The starting design is a helical minibinder of 94 residues that sits against a TRASH domain-containing protein from Emticicia, using its second and third helices and the loop between them. All that is said here about binding is inferred from predicted structures, with nothing measured.

Target sequence: MLLAGQAAALQQTPTAQQAQPEEAQKDPVCGMKVKKDAKFRSVHREKEHLFCSKSCKERFDSNPEKYVKK

Starting design: SMREIQREVVATLRPIVNDFIKEGMTRKAAGDSIDRTLAAAGKIADKNDLSIDEQHDIKGLADEVVLAIGKSAKTGNAKIAIKAVDKAEAKVNS

The predicted pose of the binder on its target:
């Protein structure tokens, strides 16, 4: 006869997988990493650029050729 | 420690603001100073291999100073930029 047949096997915590952005882009102005869902964006020469902040977007927009080459 | 990294960021920003004011707070001086501020924060983040969440902390400090530089240039009021870096120093030194 077994003393405790309860399924207490849930003492194991599930391993939480950290979802990392697989293609973390970099802000072309400051060089910091940005998430794919960044809200500050600009399209220049048919390419979309992401920014970590409005300030970086404004600097880019004022002179995009400084940060992008053909 | 993030606090020490934040202090390094602010220590880099203070002279940039001082130079911006000494150069007369022109549009060109503001642009140059904003570029220096953004580049300095990014370099410190890269040097310390910060995660996206960690760099968000120093990005906030840098962005407040950037906005203040722009406002000081538009208004001719140097106090805006000075107060921004003073506030950042107080935050990281508390």
């Amino acid at each position: 006869m077994l003393l405790a047949g309860q399924a207490a096997a849930l003492q194991q915590t599930p391993t939480a997988q950290q979802a990392q952005p697989e293609e973390a882009q970099k802000d072309p102005v400051c060089g910091m990493k940005v998430k794919k869902d960044a809200k500050f964006r600009s399209v220049h020469r048919e390419k979309e650029h992401l920014f970590c902040s409005k300030s970086c977007k404004e600097r880019f927009d004022s002179n995009p050729e400084k940060y992008v080459k053909k | 420690s993030m606090r020490e990294i934040q202090r390094e960021v602010v220590a880099t920003l203070r002279p940039i603001v001082n130079d911006f004011i000494k150069e007369g707070m022109t549009r060109k001086a503001a642009g140059d100073s904003i570029d220096r501020t953004l580049a300095a924060a990014g370099k410190i983040a890269d040097k310390n291999d910060l995660s996206i969440d960690e760099q968000h902390d120093i990005k906030g400090l840098a962005d407040e100073v950037v906005l203040a530089i722009g406002k000081s240039a538009k208004t001719g009021n140097a106090k805006i930029a000075i107060k921004a870096v003073d506030k950042a120093e107080a935050k990281v030194n508390s």

On the binder's second helix, Ile34 lies against the target's Arg59, while Asp35 forms salt bridges with Arg59 and Lys66 and a hydrogen bond with Tyr67. Binder Leu38 rests on target Val29 and Cys56. The target's Met32, in a loop, is surrounded by the binder's Ala45, Gln55, Ile58 and Lys59. Next to it, target Lys33 meets binder Asp49, Leu50, Ile52 and Gln55. Farther along the third helix, binder Asp63 hydrogen-bonds to target Ser53.

Each step alters the working design, meaning the best one so far, and is compared with it. A change is carried forward only where stated.

The first step changes alanine 45 to proline in the second helix. The binder is predicted to form a weaker interaction with the target than the working design does. Ala45 lies against target Met32, whereas the variant has no reliable placement. Proline lacks a backbone amide hydrogen and probably distorts the helix at this contact.

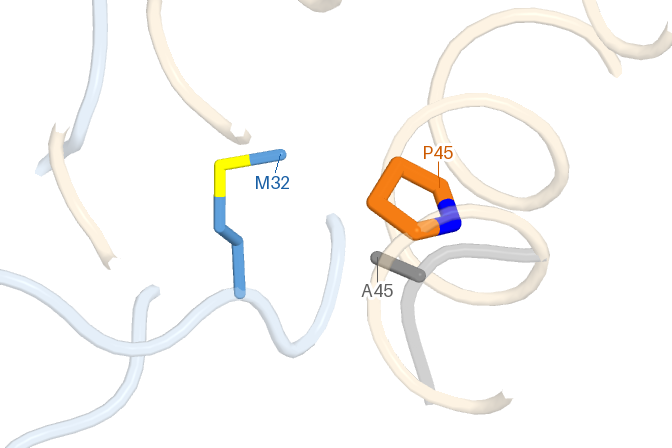
Alanine 45 to proline beside target Met32, with the old side chain in gray, the new one in orange and target residues in blue. These views use one predicted model apiece and draw its polar contacts as dashes; the text goes by what most predictions agree on, which may be fewer bonds.

Carrying isoleucine 34 to leucine, also in the second helix, the binder is predicted to bind far worse than the working design. Ile34 rests against target Arg59, and with leucine the complex becomes uncertain. The two residues are isomers, which suggests that the position of the branch matters more than hydrophobicity alone.

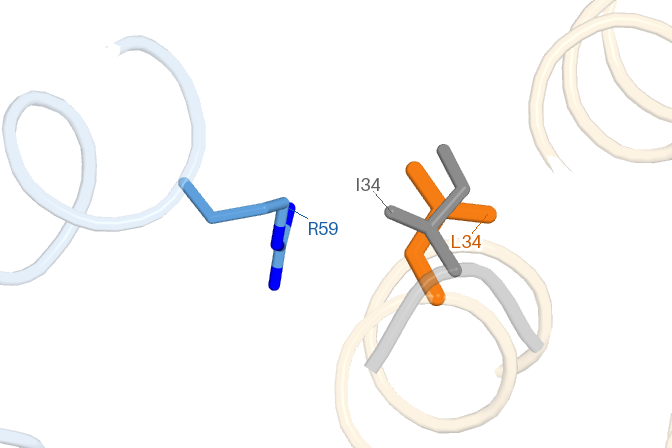
Isoleucine 34 to leucine, with target Arg59.

The next step pairs leucine 38 to methionine, in the second helix, with lysine 59 to arginine, in the third. Versus the working design, predicted binding is much worse. Leu38 covers target Val29 and Cys56, and Lys59 lies along Met32, Cys52 and Ser53. No dependable pose remains. Methionine's flexibility or arginine's bulkier tip could be responsible, but the pair cannot be separated.

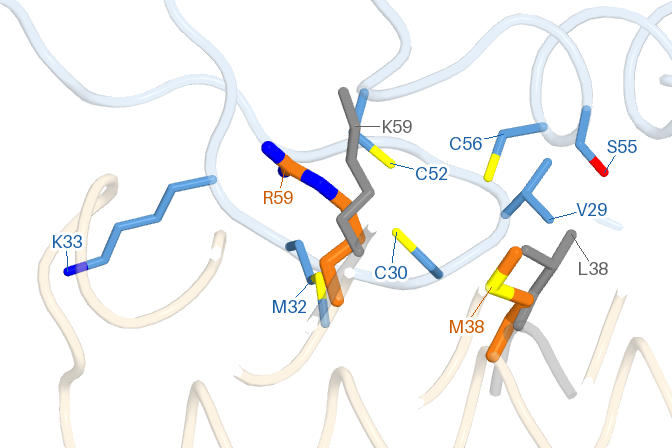
Leucine 38 to methionine and lysine 59 to arginine, with target Val29, Cys30, Met32, Cys52 and Cys56 among the residues drawn.

With leucine 38 to arginine and glutamine 55 to lysine, the computed interaction is far weaker than the working design's. The variant cannot be placed with confidence. Arginine brings charge to the nonpolar patch under Leu38, and lysine replaces a third-helix amide that hydrogen-bonds to the backbone of target Lys33. Both add positive charge near an already basic surface, and either could account for the result.

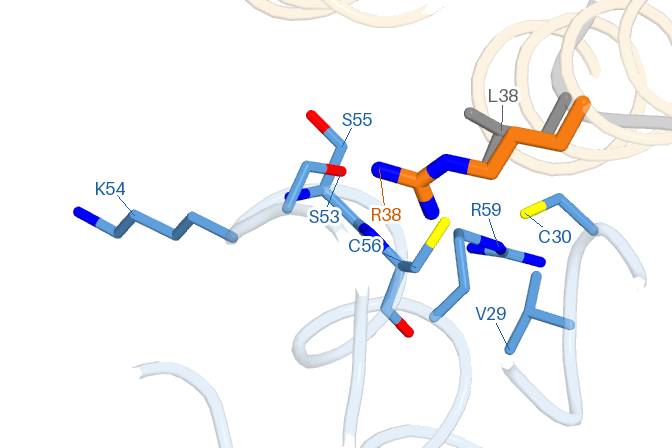
Leucine 38 to arginine, laid onto the earlier design's pose, near target Val29, Cys30, Cys56 and Arg59.

Carrying aspartate 63 to glutamine in the third helix, the binder is expected to bind worse than the working design. Gln63 keeps the hydrogen bond to target Ser53 and adds one to Ser55, so the contacts do not explain the decline. A longer side chain may cost more to hold in place.

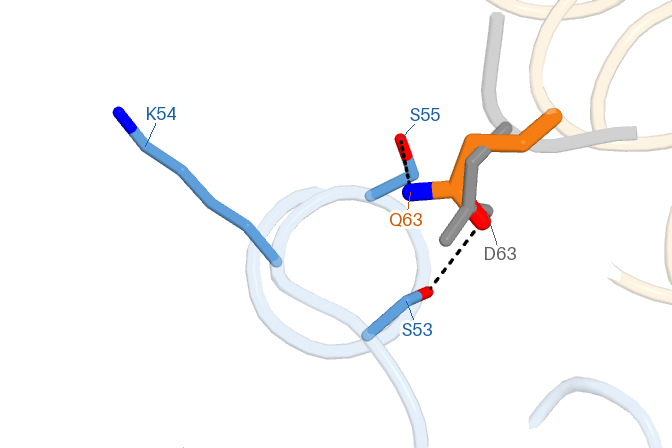
Aspartate 63 to glutamine, with target Ser53, Lys54 and Ser55.

Versus the working design, aspartate 63 to asparagine is predicted to bind about equally well. Asn63 only grazes target Ser53 and Ser55, giving up the hydrogen bond, while binder Leu38 gains contact with Ser55. The loss and gain may offset each other, and Asp63 stays.

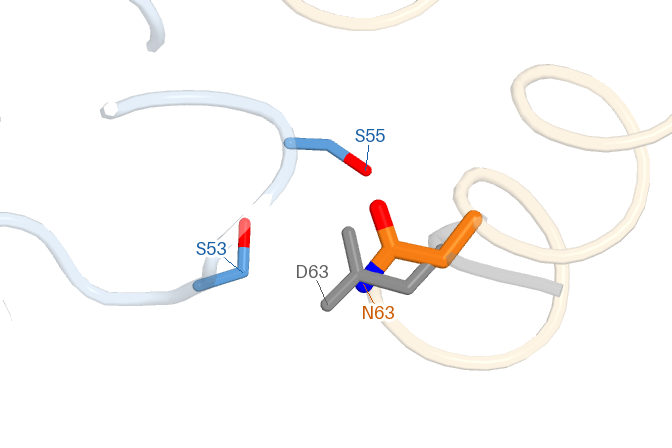
Aspartate 63 to asparagine, with target Ser53 and Ser55.

With glutamate 4 to alanine and lysine 59 to methionine, the modelled interaction is stronger than that of the working design. Position 4, in the first helix, has no lasting contact with the target in either form. Met59 keeps lysine's contacts with target Met32, Cys52 and Ser53 and adds Cys30. Target Ser55 also picks up packing from binder Leu38 and a hydrogen bond from Asp63.

An uncharged side chain plausibly suits this sulfur-rich patch better than lysine, although the step does not isolate its contribution. Both changes enter the working design.

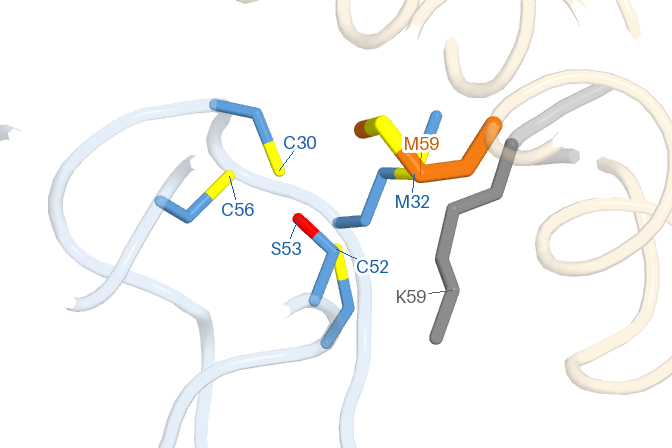
Lysine 59 to methionine, with target Cys30, Met32, Cys52, Ser53 and Cys56.

Carrying leucine 50 to phenylalanine, in the loop between the second and third helices, the binder is predicted to bind far worse than the working design. Leu50 makes a backbone hydrogen bond to target Lys33, but Phe50 hardly reaches that residue, and binder Met59 loses contact with Ser53. Since the lost bond belongs to the backbone, the ring probably acts by reshaping the loop.

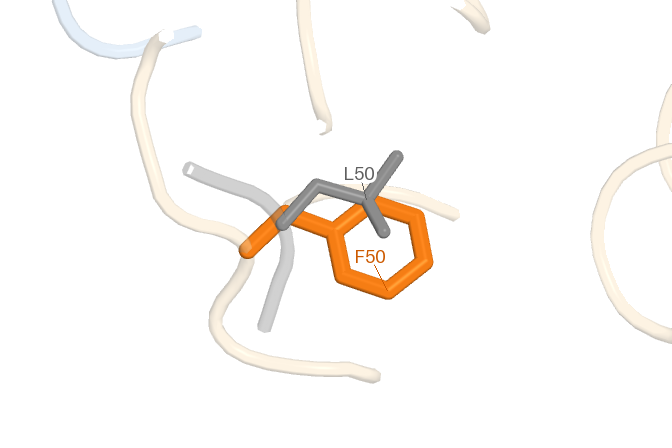
Leucine 50 to phenylalanine, with no target residue near enough to be drawn.

Versus the working design, leucine 38 to isoleucine together with isoleucine 52 to glutamate gives much worse predicted binding. Leu38 now covers target Val29, Ser55 and Cys56, and Ile52, early in the third helix, lies along Lys33 and Lys35. The variant has no convincing pose. Glutamate might seem a natural partner for lysines, but it removes nonpolar surface that can rest on their carbon chains. The altered branching at 38 may also contribute.

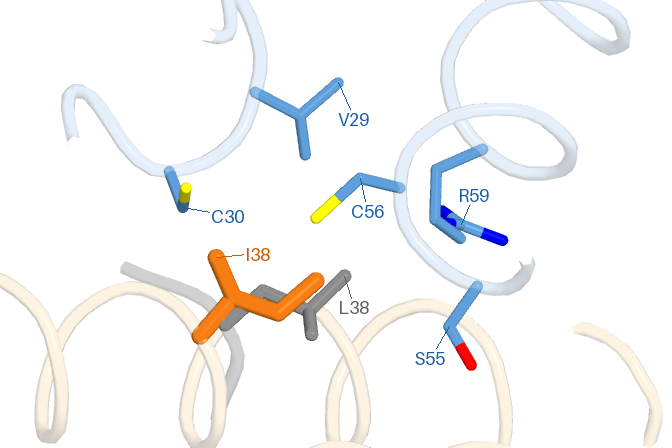
Leucine 38 to isoleucine, with target Val29, Cys30, Ser55, Cys56 and Arg59.

With glycine 42 to phenylalanine in the second helix, the predicted interaction is far weaker than the working design's. Gly42 just brushes target Cys30 and Met32, and the variant's placement is unresolved. Light contact need not mean spare room: the helix probably passes too close to the target's loop to admit a ring.

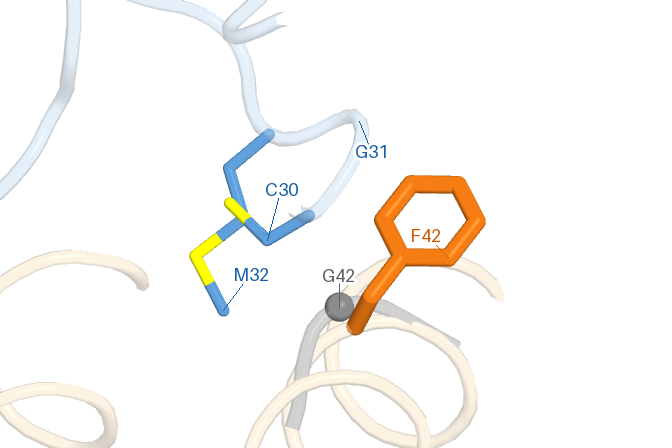
Glycine 42 to phenylalanine, with target Cys30, Gly31 and Met32.

Carrying aspartate 35 to threonine in the same helix, the binder is computed to bind worse than the working design. Thr35 still hydrogen-bonds to target Tyr67, but the salt bridges to Arg59 and Lys66 are gone. The negative charge therefore appears to contribute something a hydroxyl cannot replace.

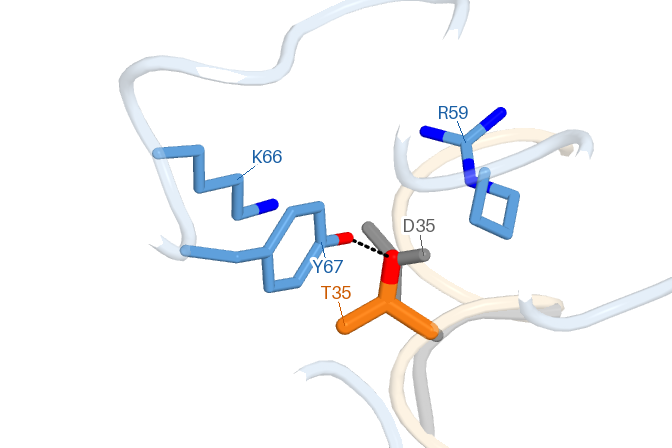
Aspartate 35 to threonine, with target Arg59, Lys66 and Tyr67.

Versus the working design, glutamine 55 to methionine is predicted to bind much worse. Gln55 lies against target Met32 and Lys33 and hydrogen-bonds to the Lys33 backbone. With methionine, no trustworthy pose emerges. Its length is similar but it lacks the amide, pointing to that hydrogen bond as an anchor, which also fits the earlier variant containing Lys55.

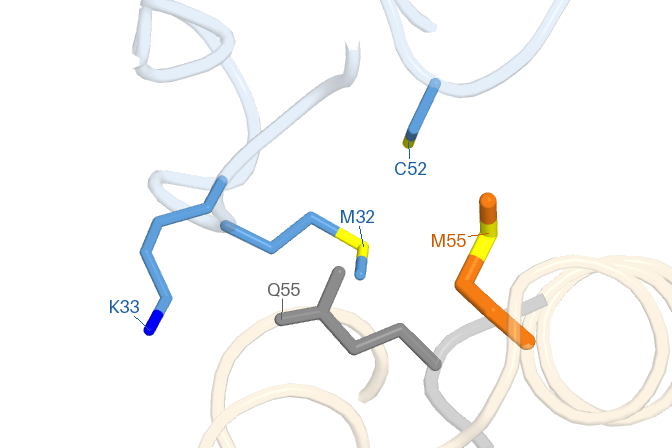
Glutamine 55 to methionine, with target Met32, Lys33 and Cys52.

With isoleucine 52 to glutamine, the expected interaction is far weaker than that of the working design. The packing against target Lys33 and Lys35 gives way to an uncertain complex. As with the earlier glutamate, a polar group replaces a branched hydrocarbon. Here the change stands alone, supporting the inference that this position needs nonpolar bulk.

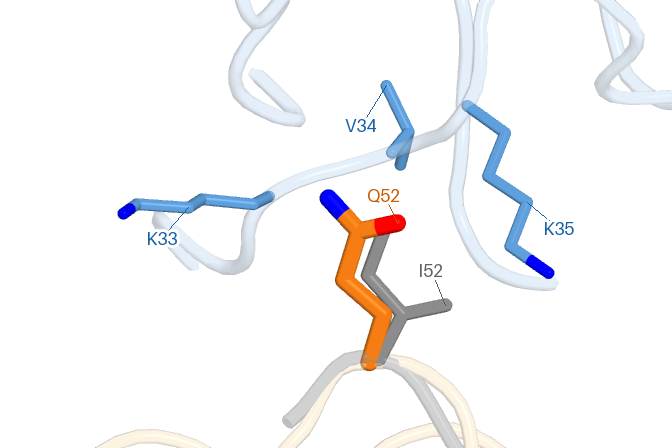
Isoleucine 52 to glutamine, with target Lys33, Val34 and Lys35.

Carrying aspartate 63 to asparagine, now alongside Ala4 and Met59, the binder is predicted to bind better than the working design. Both residues hydrogen-bond to target Ser55, and binder Met59 loses its contact with Ser53, so the contacts offer no clear reason. The same change made little difference earlier, suggesting that its value depends on the surrounding sequence. Asn63 is carried forward.

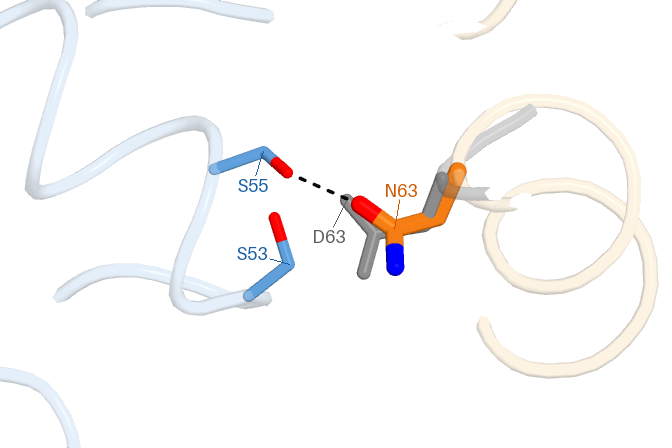
Aspartate 63 to asparagine, shown with target Ser53 and Ser55.

Versus the working design, glycine 70 to lysine in the third helix is predicted to bind better. Gly70 has no consistent contact with the target, whereas Lys70 reaches the target's Glu58 and forms a salt bridge. This probably extends the interface, and replacing glycine may also steady the helix. Lys70 joins the working design.

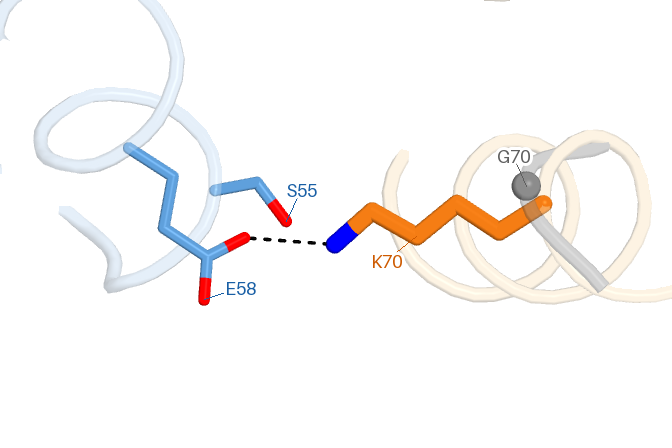
Glycine 70 to lysine, with target Ser55 and Glu58.

With alanine 11 to proline and aspartate 53 to glutamate, the modelled interaction roughly matches that of the working design. Position 11, in the first helix, stays clear of the target. In the third helix, Asp53 has no regular partner, and the longer Glu53 only skims target Lys35. Little changes at the interface, and neither change is kept.

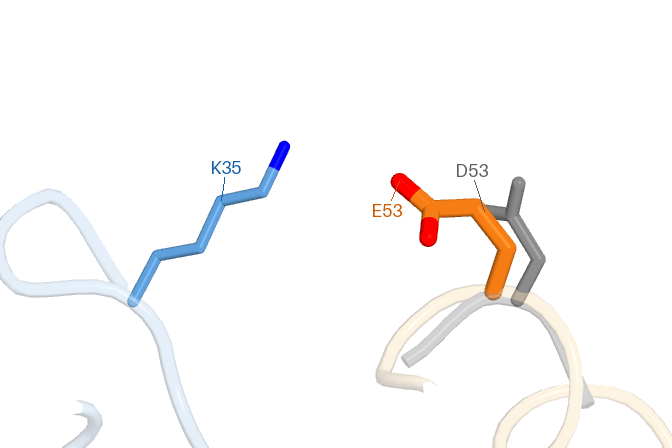
Aspartate 53 to glutamate, with target Lys35.

Carrying leucine 50 to tyrosine, the binder is predicted to bind far worse than the working design. Leu50 holds target Lys33 through a backbone hydrogen bond, while the variant finds no credible pose. Taken with phenylalanine, this suggests that the loop accommodates an aromatic ring poorly, with or without a hydroxyl.

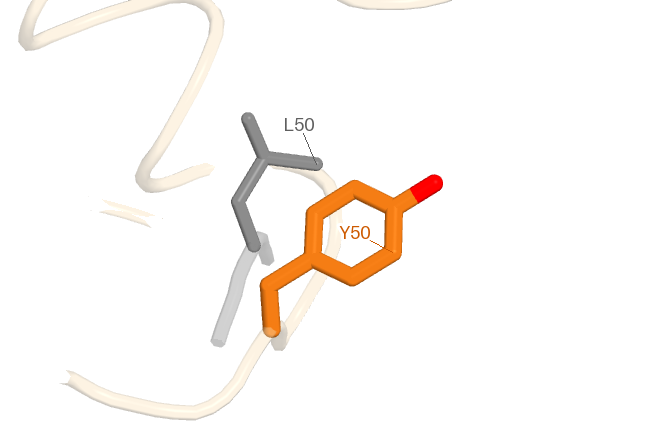
Leucine 50 to tyrosine, with no target residue within drawing range.

The best design overall carries glutamate 4 to alanine, lysine 59 to methionine, aspartate 63 to asparagine and glycine 70 to lysine. It is predicted to bind far better than the start, and its interface is modelled with confidence. It also shows a salt bridge from binder Asp46 to target Lys26, while Ile52 now packs against Lys35 alone.

Final design: SMRAIQREVVATLRPIVNDFIKEGMTRKAAGDSIDRTLAAAGKIADKNDLSIDEQHDIMGLANEVVLAIKKSAKTGNAKIAIKAVDKAEAKVNS

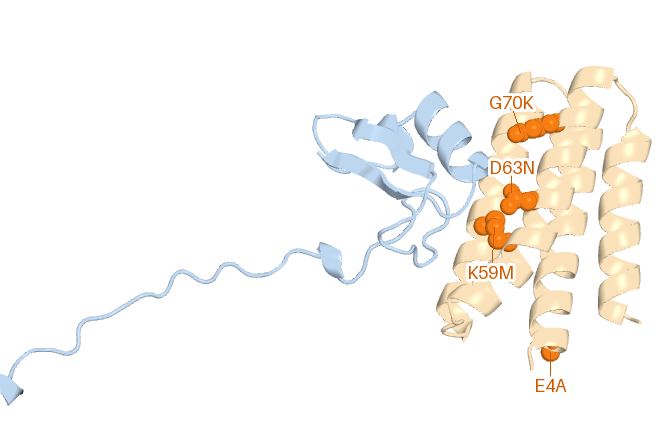
The whole final complex, with the target in pale blue, the binder in pale orange and side chains that differ from the start as orange spheres.

Against this target, the predictions favor close, largely nonpolar packing around Met32 and the nearby cysteines. The binder supplies it with small residues at 42 and 45, Ile58 and Met59, though methionine was only tried alongside Ala4. Leu38 is worth keeping over target Val29 and Cys56, with the caveat that each replacement came with another change. Isoleucine is favored at 34 and 52, against the long side chains of target Arg59 and Lys35.

Around that packing, the predictions favor specific polar partners. Target Lys33 is held by binder Asp49, the Leu50 backbone and the Gln55 amide. An acid at binder position 35 suits target Arg59 and Lys66, a lysine at 70 suits Glu58, and a short amide at 63 suits Ser55 in the final background. They disfavor proline at 45, aromatic rings at 42 or 50, polar residues at 52, glutamine at 63, and losing the charge at 35 or the amide at 55. Even a swap as mild as isoleucine to leucine at 34 is predicted to cost a great deal.